# Antibody mutations at an arginine-bearing helix of TonB

An arginine at the end of a short helix marked the site on the target, the energy transducer TonB from an unclassified Hymenobacter. Neighboring loops and the C-terminal tail completed the surface. The binder was an antibody Fv. All structures and binding effects described here were computed, not measured.

Target: MLQRYDYDKQKLLYFRPGPDITCHAEVSPGKWSYVHPDQPPLFVGGDATLSQYTTQLNYPQAAISRNIQGKVVVGFLIDTLGHTSNHHLVQRIGGGCDEEALRVAQLVPNQWIPARVGHRAVPVEYELPLNFRLAQP

Starting antibody: VH: QVQLVQSGAEVKKPGASVKVSCRASGYTLSNSALHWVRQAPGQGLEWMGWSHSNLRLTNYTQKFQGRVTLTTDTSINTAYMELSRLRPDDTAVYYCARILADIGDEDDVGPWGQGTLVTVSS VL: QSVLTQPPSASGSPGQSVTISCTGTSNSDVDFDAVSWYQHHPGKAPKLMIYEVSKRASGVPDRFSGSKSGNTASLTVSGLQAEDEADYYCNSFDKDGKDVFGGGTKLTVL

Heavy- and light-chain residues carry the prefixes H: and L:, target residues have none, and numbering is sequential along each chain. Each variant was built on and compared with the current lead, initially the starting antibody.

## 1. H:N54S and L:G97D

Modeling suggested that H:N54S with L:G97D greatly loosened binding, and both were dropped. H:N54 in CDR-H2 had rested against P137, while L:G97 in CDR-L3 had skirted Q61, A62 and S65. Aspartate may have crowded the helix, but the variant could not be placed reliably enough to tell.

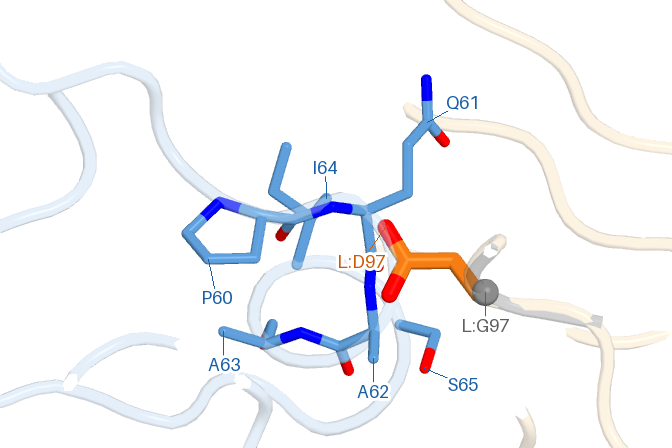
L:G97D beside target residues P60 to S65, overlaid on the earlier pose, with the old side chain gray, the new orange and the target blue. Throughout, dashed lines are the polar contacts of just the one model drawn; the description keeps to bonds found in a majority of the models.

## 2. H:L100F and L:D31I

For H:L100F with L:D31I, the predicted verdict was much worse, and the lead stood. H:L100 in CDR-H3 had contacted N67, and L:D31 in CDR-L1 had grazed G95. The mutations added an aromatic ring and removed a charge, but no dependable pose emerged to explain the result.

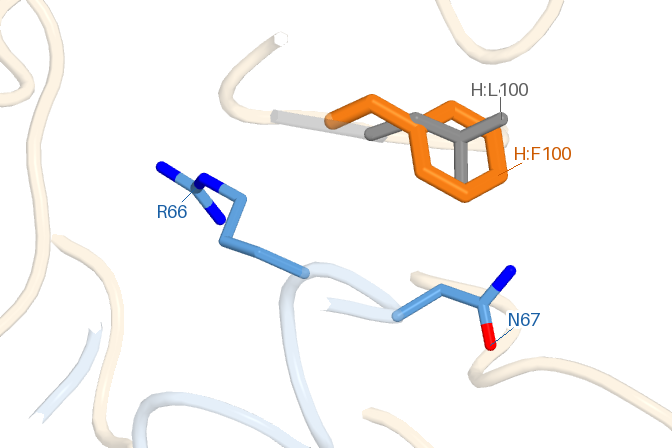
H:L100F with target residues R66 and N67.

## 3. H:A33N and L:F93V

Following H:A33N and L:F93V, predicted binding was far weaker, and neither was kept. H:A33 in CDR-H1 had sat against S65, and L:F93 in CDR-L3 against A62, R66 and G95. Asparagine may have been too large or valine too short, although the binding geometry was unresolved.

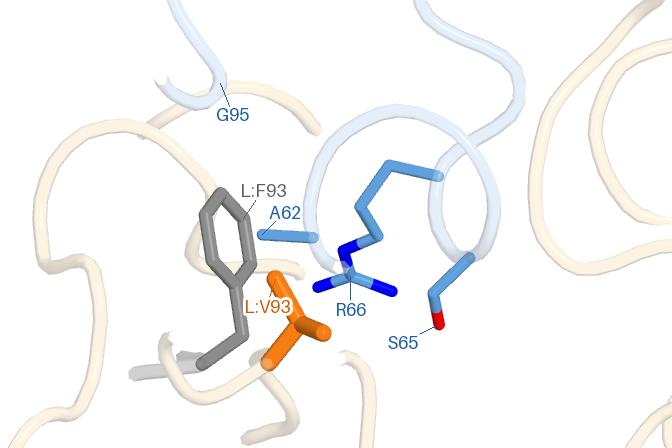
L:F93V with target residues A62, S65, R66 and G95.

## 4. H:S32R and L:D31H

The model indicated that H:S32R with L:D31H sharply weakened binding, leaving the lead unchanged. H:S32 in CDR-H1 had touched N67, and L:D31 had lain near G95. Bulk and added positive charge near R66 were plausible liabilities, but there was no trustworthy complex to inspect.

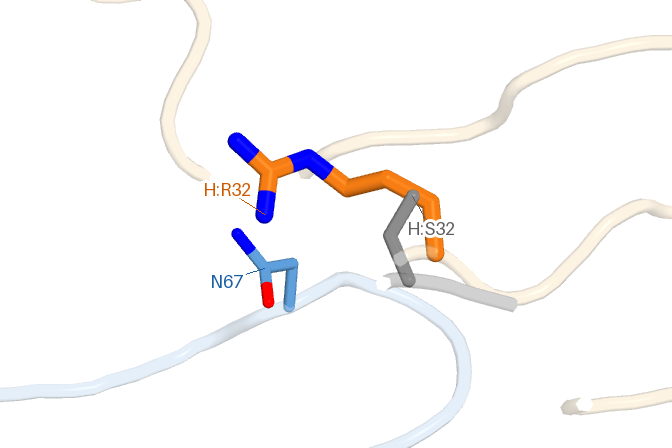
H:S32R with target residue N67.

## 5. H:N31Y and H:H52Y

In a word, the prediction for H:N31Y with H:H52Y was better, and this variant became the current lead. In CDR-H1, H:Y31 traded the asparagine's hydrogen bond to Q136 for packing along A135, Q136 and P137, and H:T28 also reached P137. In CDR-H2, H:Y52 maintained the contact with I64. Aromatic faces pair well with proline and aliphatic side chains, so broader packing probably helped, though the two contributions were not separated.

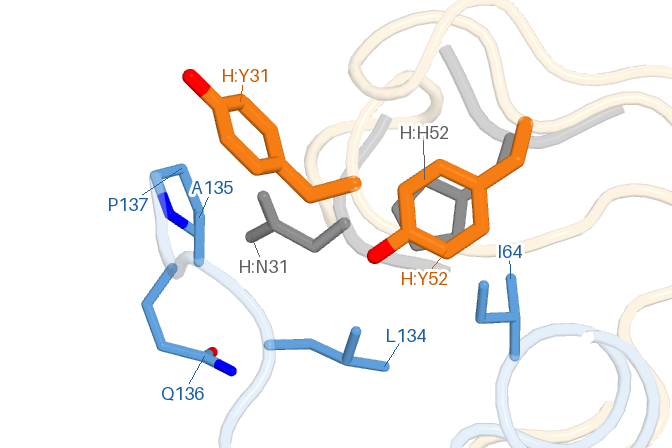
H:N31Y and H:H52Y with target residues I64 and L134 to P137.

## 6. H:Y31N and L:K95D

After H:Y31N and L:K95D, the antibody was predicted to bind much more weakly, and the lead was retained. The restored asparagine touched only Q136, H:T28 left P137, and H:N59 lost a hydrogen bond to Q61. New contacts from H:Y52 to L134 and H:N54 to P137 apparently did not compensate. L:D95 brushed A62 as the lysine had, but its reversed charge could also have mattered.

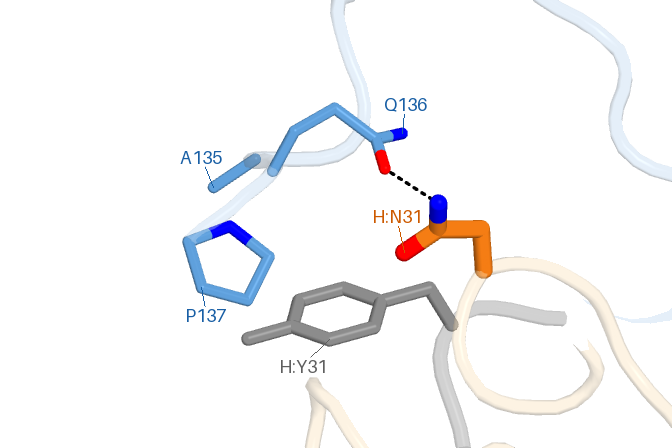
H:Y31N with target residues A135, Q136 and P137.

## 7. L:F93Q and L:D94Y

The modeled complex suggested that L:F93Q with L:D94Y tightened binding, and both entered the current lead. L:Q93 still lay against A62 and R66, and its amide added hydrogen bonds to S65 and the A62 backbone, which a phenyl ring cannot form. L:A34 gained a backbone hydrogen bond to R66, while H:I99 and H:A101 lost their contacts with that arginine. L:Y94 remained marginal to A62, making glutamine the likelier contributor, although it was not tested alone.

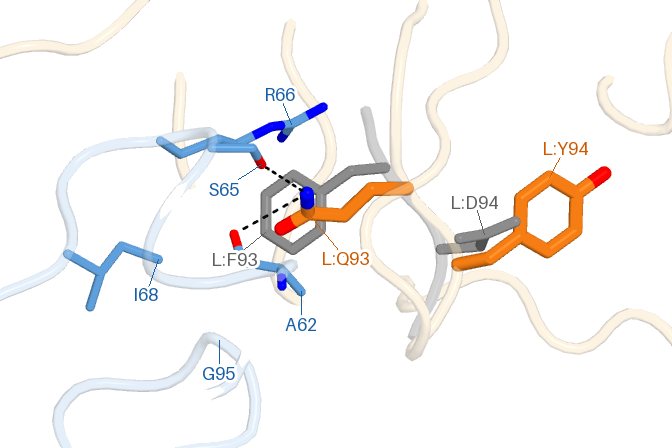
L:F93Q and L:D94Y with target residues A62, S65, R66, I68 and G95.

## 8. H:N54L and L:D96A

The computed outcome of H:N54L with L:D96A was far worse, and both were discarded. Leucine turned a glancing contact with A135 into packing, but H:Y31 lost A135 and Q136, and H:T28 lost P137. The leucine may have competed with the tyrosine for the tail. L:A96 stayed at the fringe of Q61, and renewed CDR-H3 contacts with R66 did not rescue the variant.

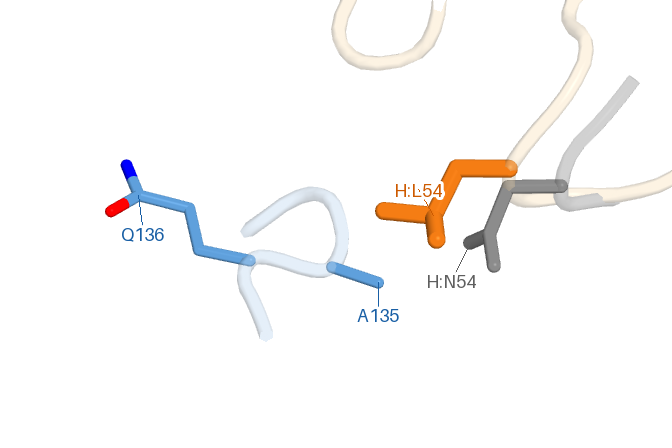
H:N54L with target residues A135 and Q136.

## 9. L:N91S and L:S92H

With L:N91S and L:S92H in CDR-L3, predicted binding was weaker, so the lead stood. The serine at L:91 lost the asparagine's hydrogen bond to R66, probably through shorter reach, and L:H92 gave up a faint contact with the same residue. Hydrogen bonds from L:A34 to R66 and L:Q93 to A62 also disappeared, suggesting an interdependent polar network.

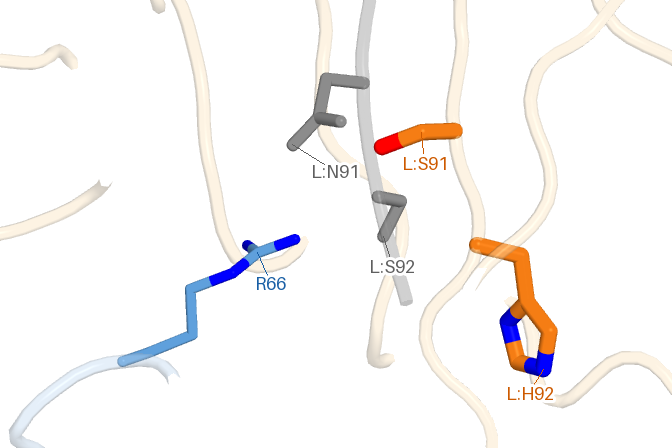
L:N91S and L:S92H with target residue R66.

## 10. H:N59S and L:S92E

Modeling indicated that H:N59S with L:S92E loosened binding, and neither was adopted. In CDR-H2, serine was apparently too short to keep the hydrogen bond from H:N59 to Q61. L:E92 made no lasting target contact, so placing an acid near R66 did not produce a salt bridge.

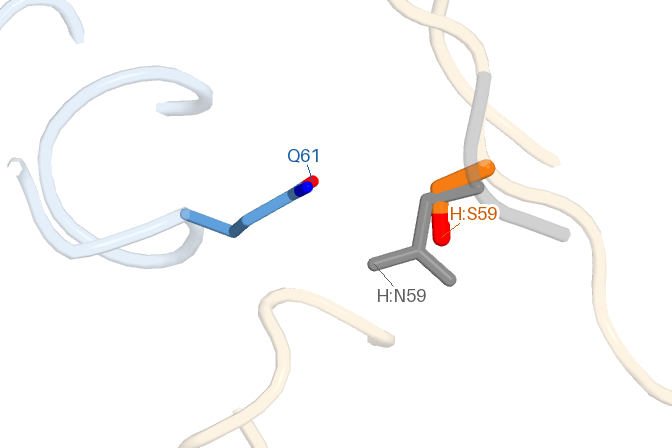
H:N59S with target residue Q61.

## 11. H:A101S and L:G97L

For H:A101S with L:G97L, the prediction was much worse, and the lead was unchanged. H:S101 in CDR-H3 lost the backbone hydrogen bond to N67, although H:A33 gained one. L:L97 pressed against Q61 and A62, while H:W50 lost Q61 and I64 and H:N59 lost Q61. Bulk in place of glycine may have displaced the helix from the heavy chain.

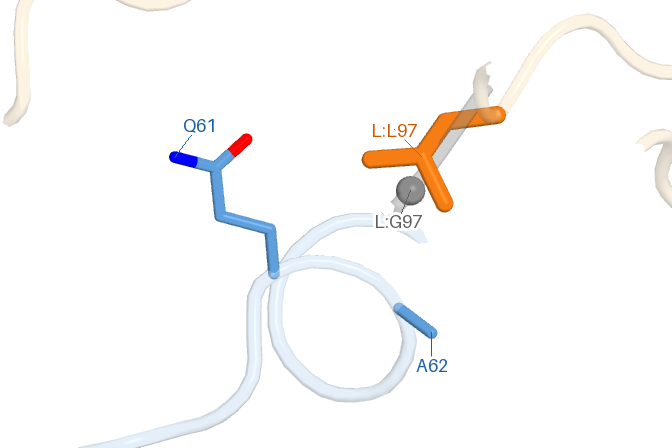
L:G97L with target residues Q61 and A62.

## 12. H:Y31V and L:A34Q

Following H:Y31V and L:A34Q, binding was expected to be weaker, and both were set aside. Valine reached only P137, which H:T28 no longer touched. L:Q34 in CDR-L1 preserved the backbone hydrogen bond to R66, and CDR-H3 gained contacts with R66 and I68. Reduced coverage of the tail was therefore the more apparent cost.

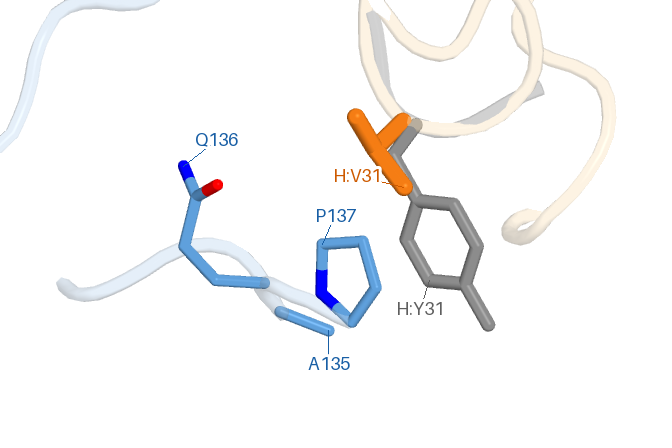
H:Y31V with target residues A135, Q136 and P137.

## 13. H:Y31D and H:L57K

The model suggested that H:Y31D with H:L57K weakened binding, and the lead was kept. Aspartate, short and charged, held none of the tyrosine's tail contacts. H:K57 in CDR-H2 still skimmed Q61 but no longer I64. The H:T28 contact with P137 and the H:N59 bond to Q61 were also lost, though H:Y52 reached L134.

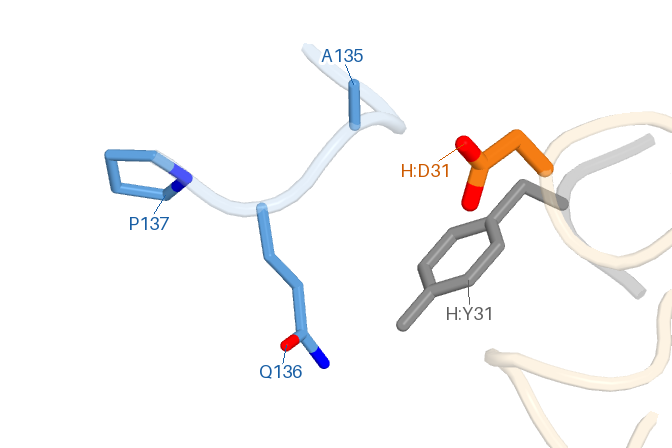
H:Y31D with target residues A135, Q136 and P137.

## 14. H:Y52I and L:D96Y

The predicted verdict on H:Y52I with L:D96Y was far worse, and neither was carried forward. H:Y52 had leaned on I64, and L:D96 had been peripheral to Q61. A branched side chain may have substituted poorly for the flat ring, but the uncertain pose left the cause open.

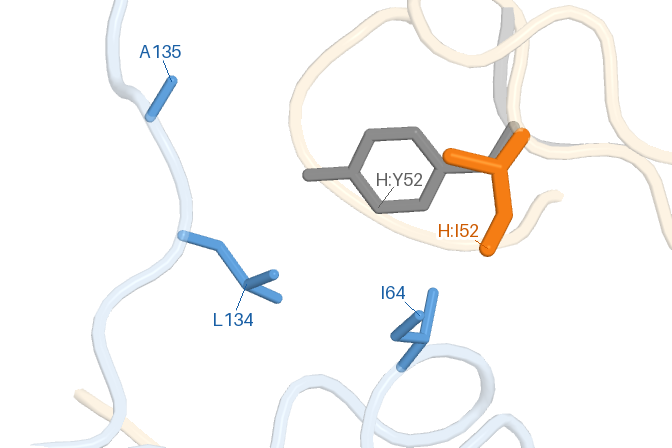
H:Y52I, overlaid on the earlier pose, with target residues I64, L134 and A135.

## 15. H:Y52Q and H:N59S

After H:Y52Q and H:N59S, predicted binding fell steeply, and the lead stood. Glutamine still touched I64, but the bond to Q61 and the H:T28 contact with P137 were lost. The decline exceeded that of variant 10, which shared H:N59S, hinting that the ring at H:52 mattered. That variant's different partner mutation limited the comparison.

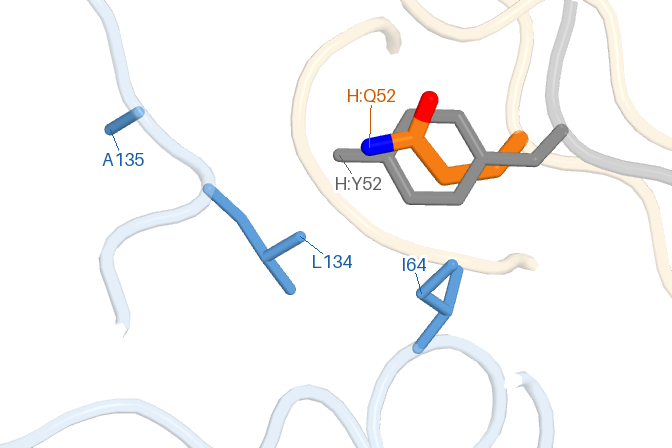
H:Y52Q with target residues I64, L134 and A135.

## 16. L:Q93F and L:D99E

The modeled complex suggested that L:Q93F with L:D99E greatly loosened binding, and both were rejected. Phenylalanine contacted A62, R66 and G95 but lacked the glutamine's hydrogen bonds. L:E99 kept the salt bridge to R66, though its extra length may have shifted the arginine. The L:A34 bond to R66 and the H:N59 bond to Q61 were lost, while CDR-H3 regained contacts with R66 and N67.

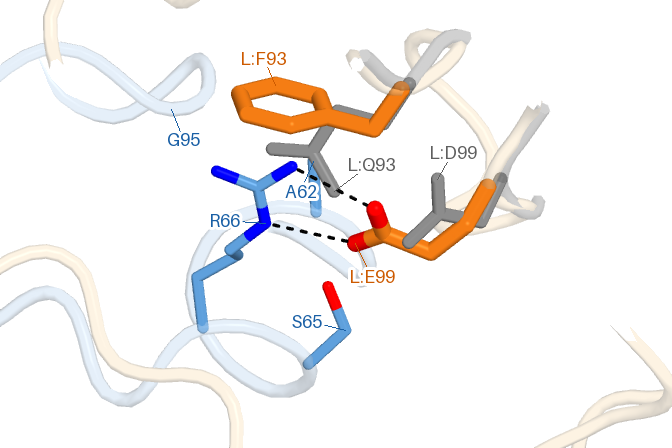
L:Q93F and L:D99E with target residues A62, S65, R66 and G95.

## Final design and target preferences

Variant 7 was the best design, carrying H:N31Y, H:H52Y, L:F93Q and L:D94Y. Its predicted binding was far better than that of the starting antibody, with moderate confidence in the modeled interface.

Final antibody: VH: QVQLVQSGAEVKKPGASVKVSCRASGYTLSYSALHWVRQAPGQGLEWMGWSYSNLRLTNYTQKFQGRVTLTTDTSINTAYMELSRLRPDDTAVYYCARILADIGDEDDVGPWGQGTLVTVSS VL: QSVLTQPPSASGSPGQSVTISCTGTSNSDVDFDAVSWYQHHPGKAPKLMIYEVSKRASGVPDRFSGSKSGNTASLTVSGLQAEDEADYYCNSQYKDGKDVFGGGTKLTVL

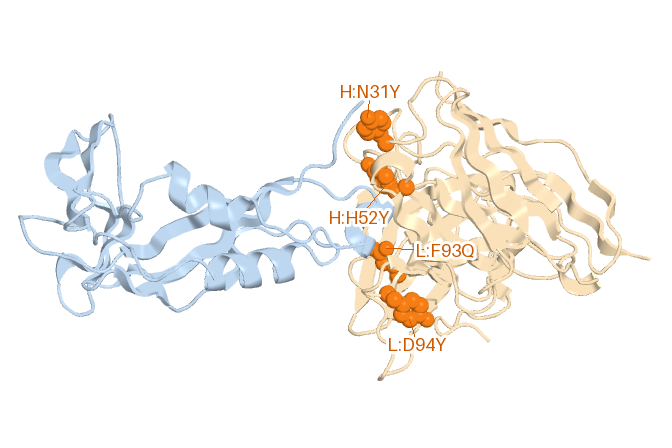
The final complex, with the target pale blue, the binder pale orange and side chains differing from the start as orange spheres.

Because mutations were paired, preferences at single positions remained inferences. Around R66, the predictions favored a polar network: aspartate at L:99 for the salt bridge, with hydrogen bonds from asparagine at L:91 and the L:A34 backbone. Along the helix, they favored amides at L:93, for A62 and S65, and at H:59, for Q61. H:H35 bonded to the S65 backbone and the H:A101 backbone to N67, while H:W50, H:Y52 and H:L55 covered I64. The tail from A135 to P137 was best served by a broad aromatic side chain, tyrosine at H:31.

The predictions disfavored variants that shortened the amides at H:59 or L:91, removed the rings at H:31 or H:52, or enlarged the small residues at H:32, H:33 or L:97. New hydrophobic contacts were best avoided where they came at the expense of established ones.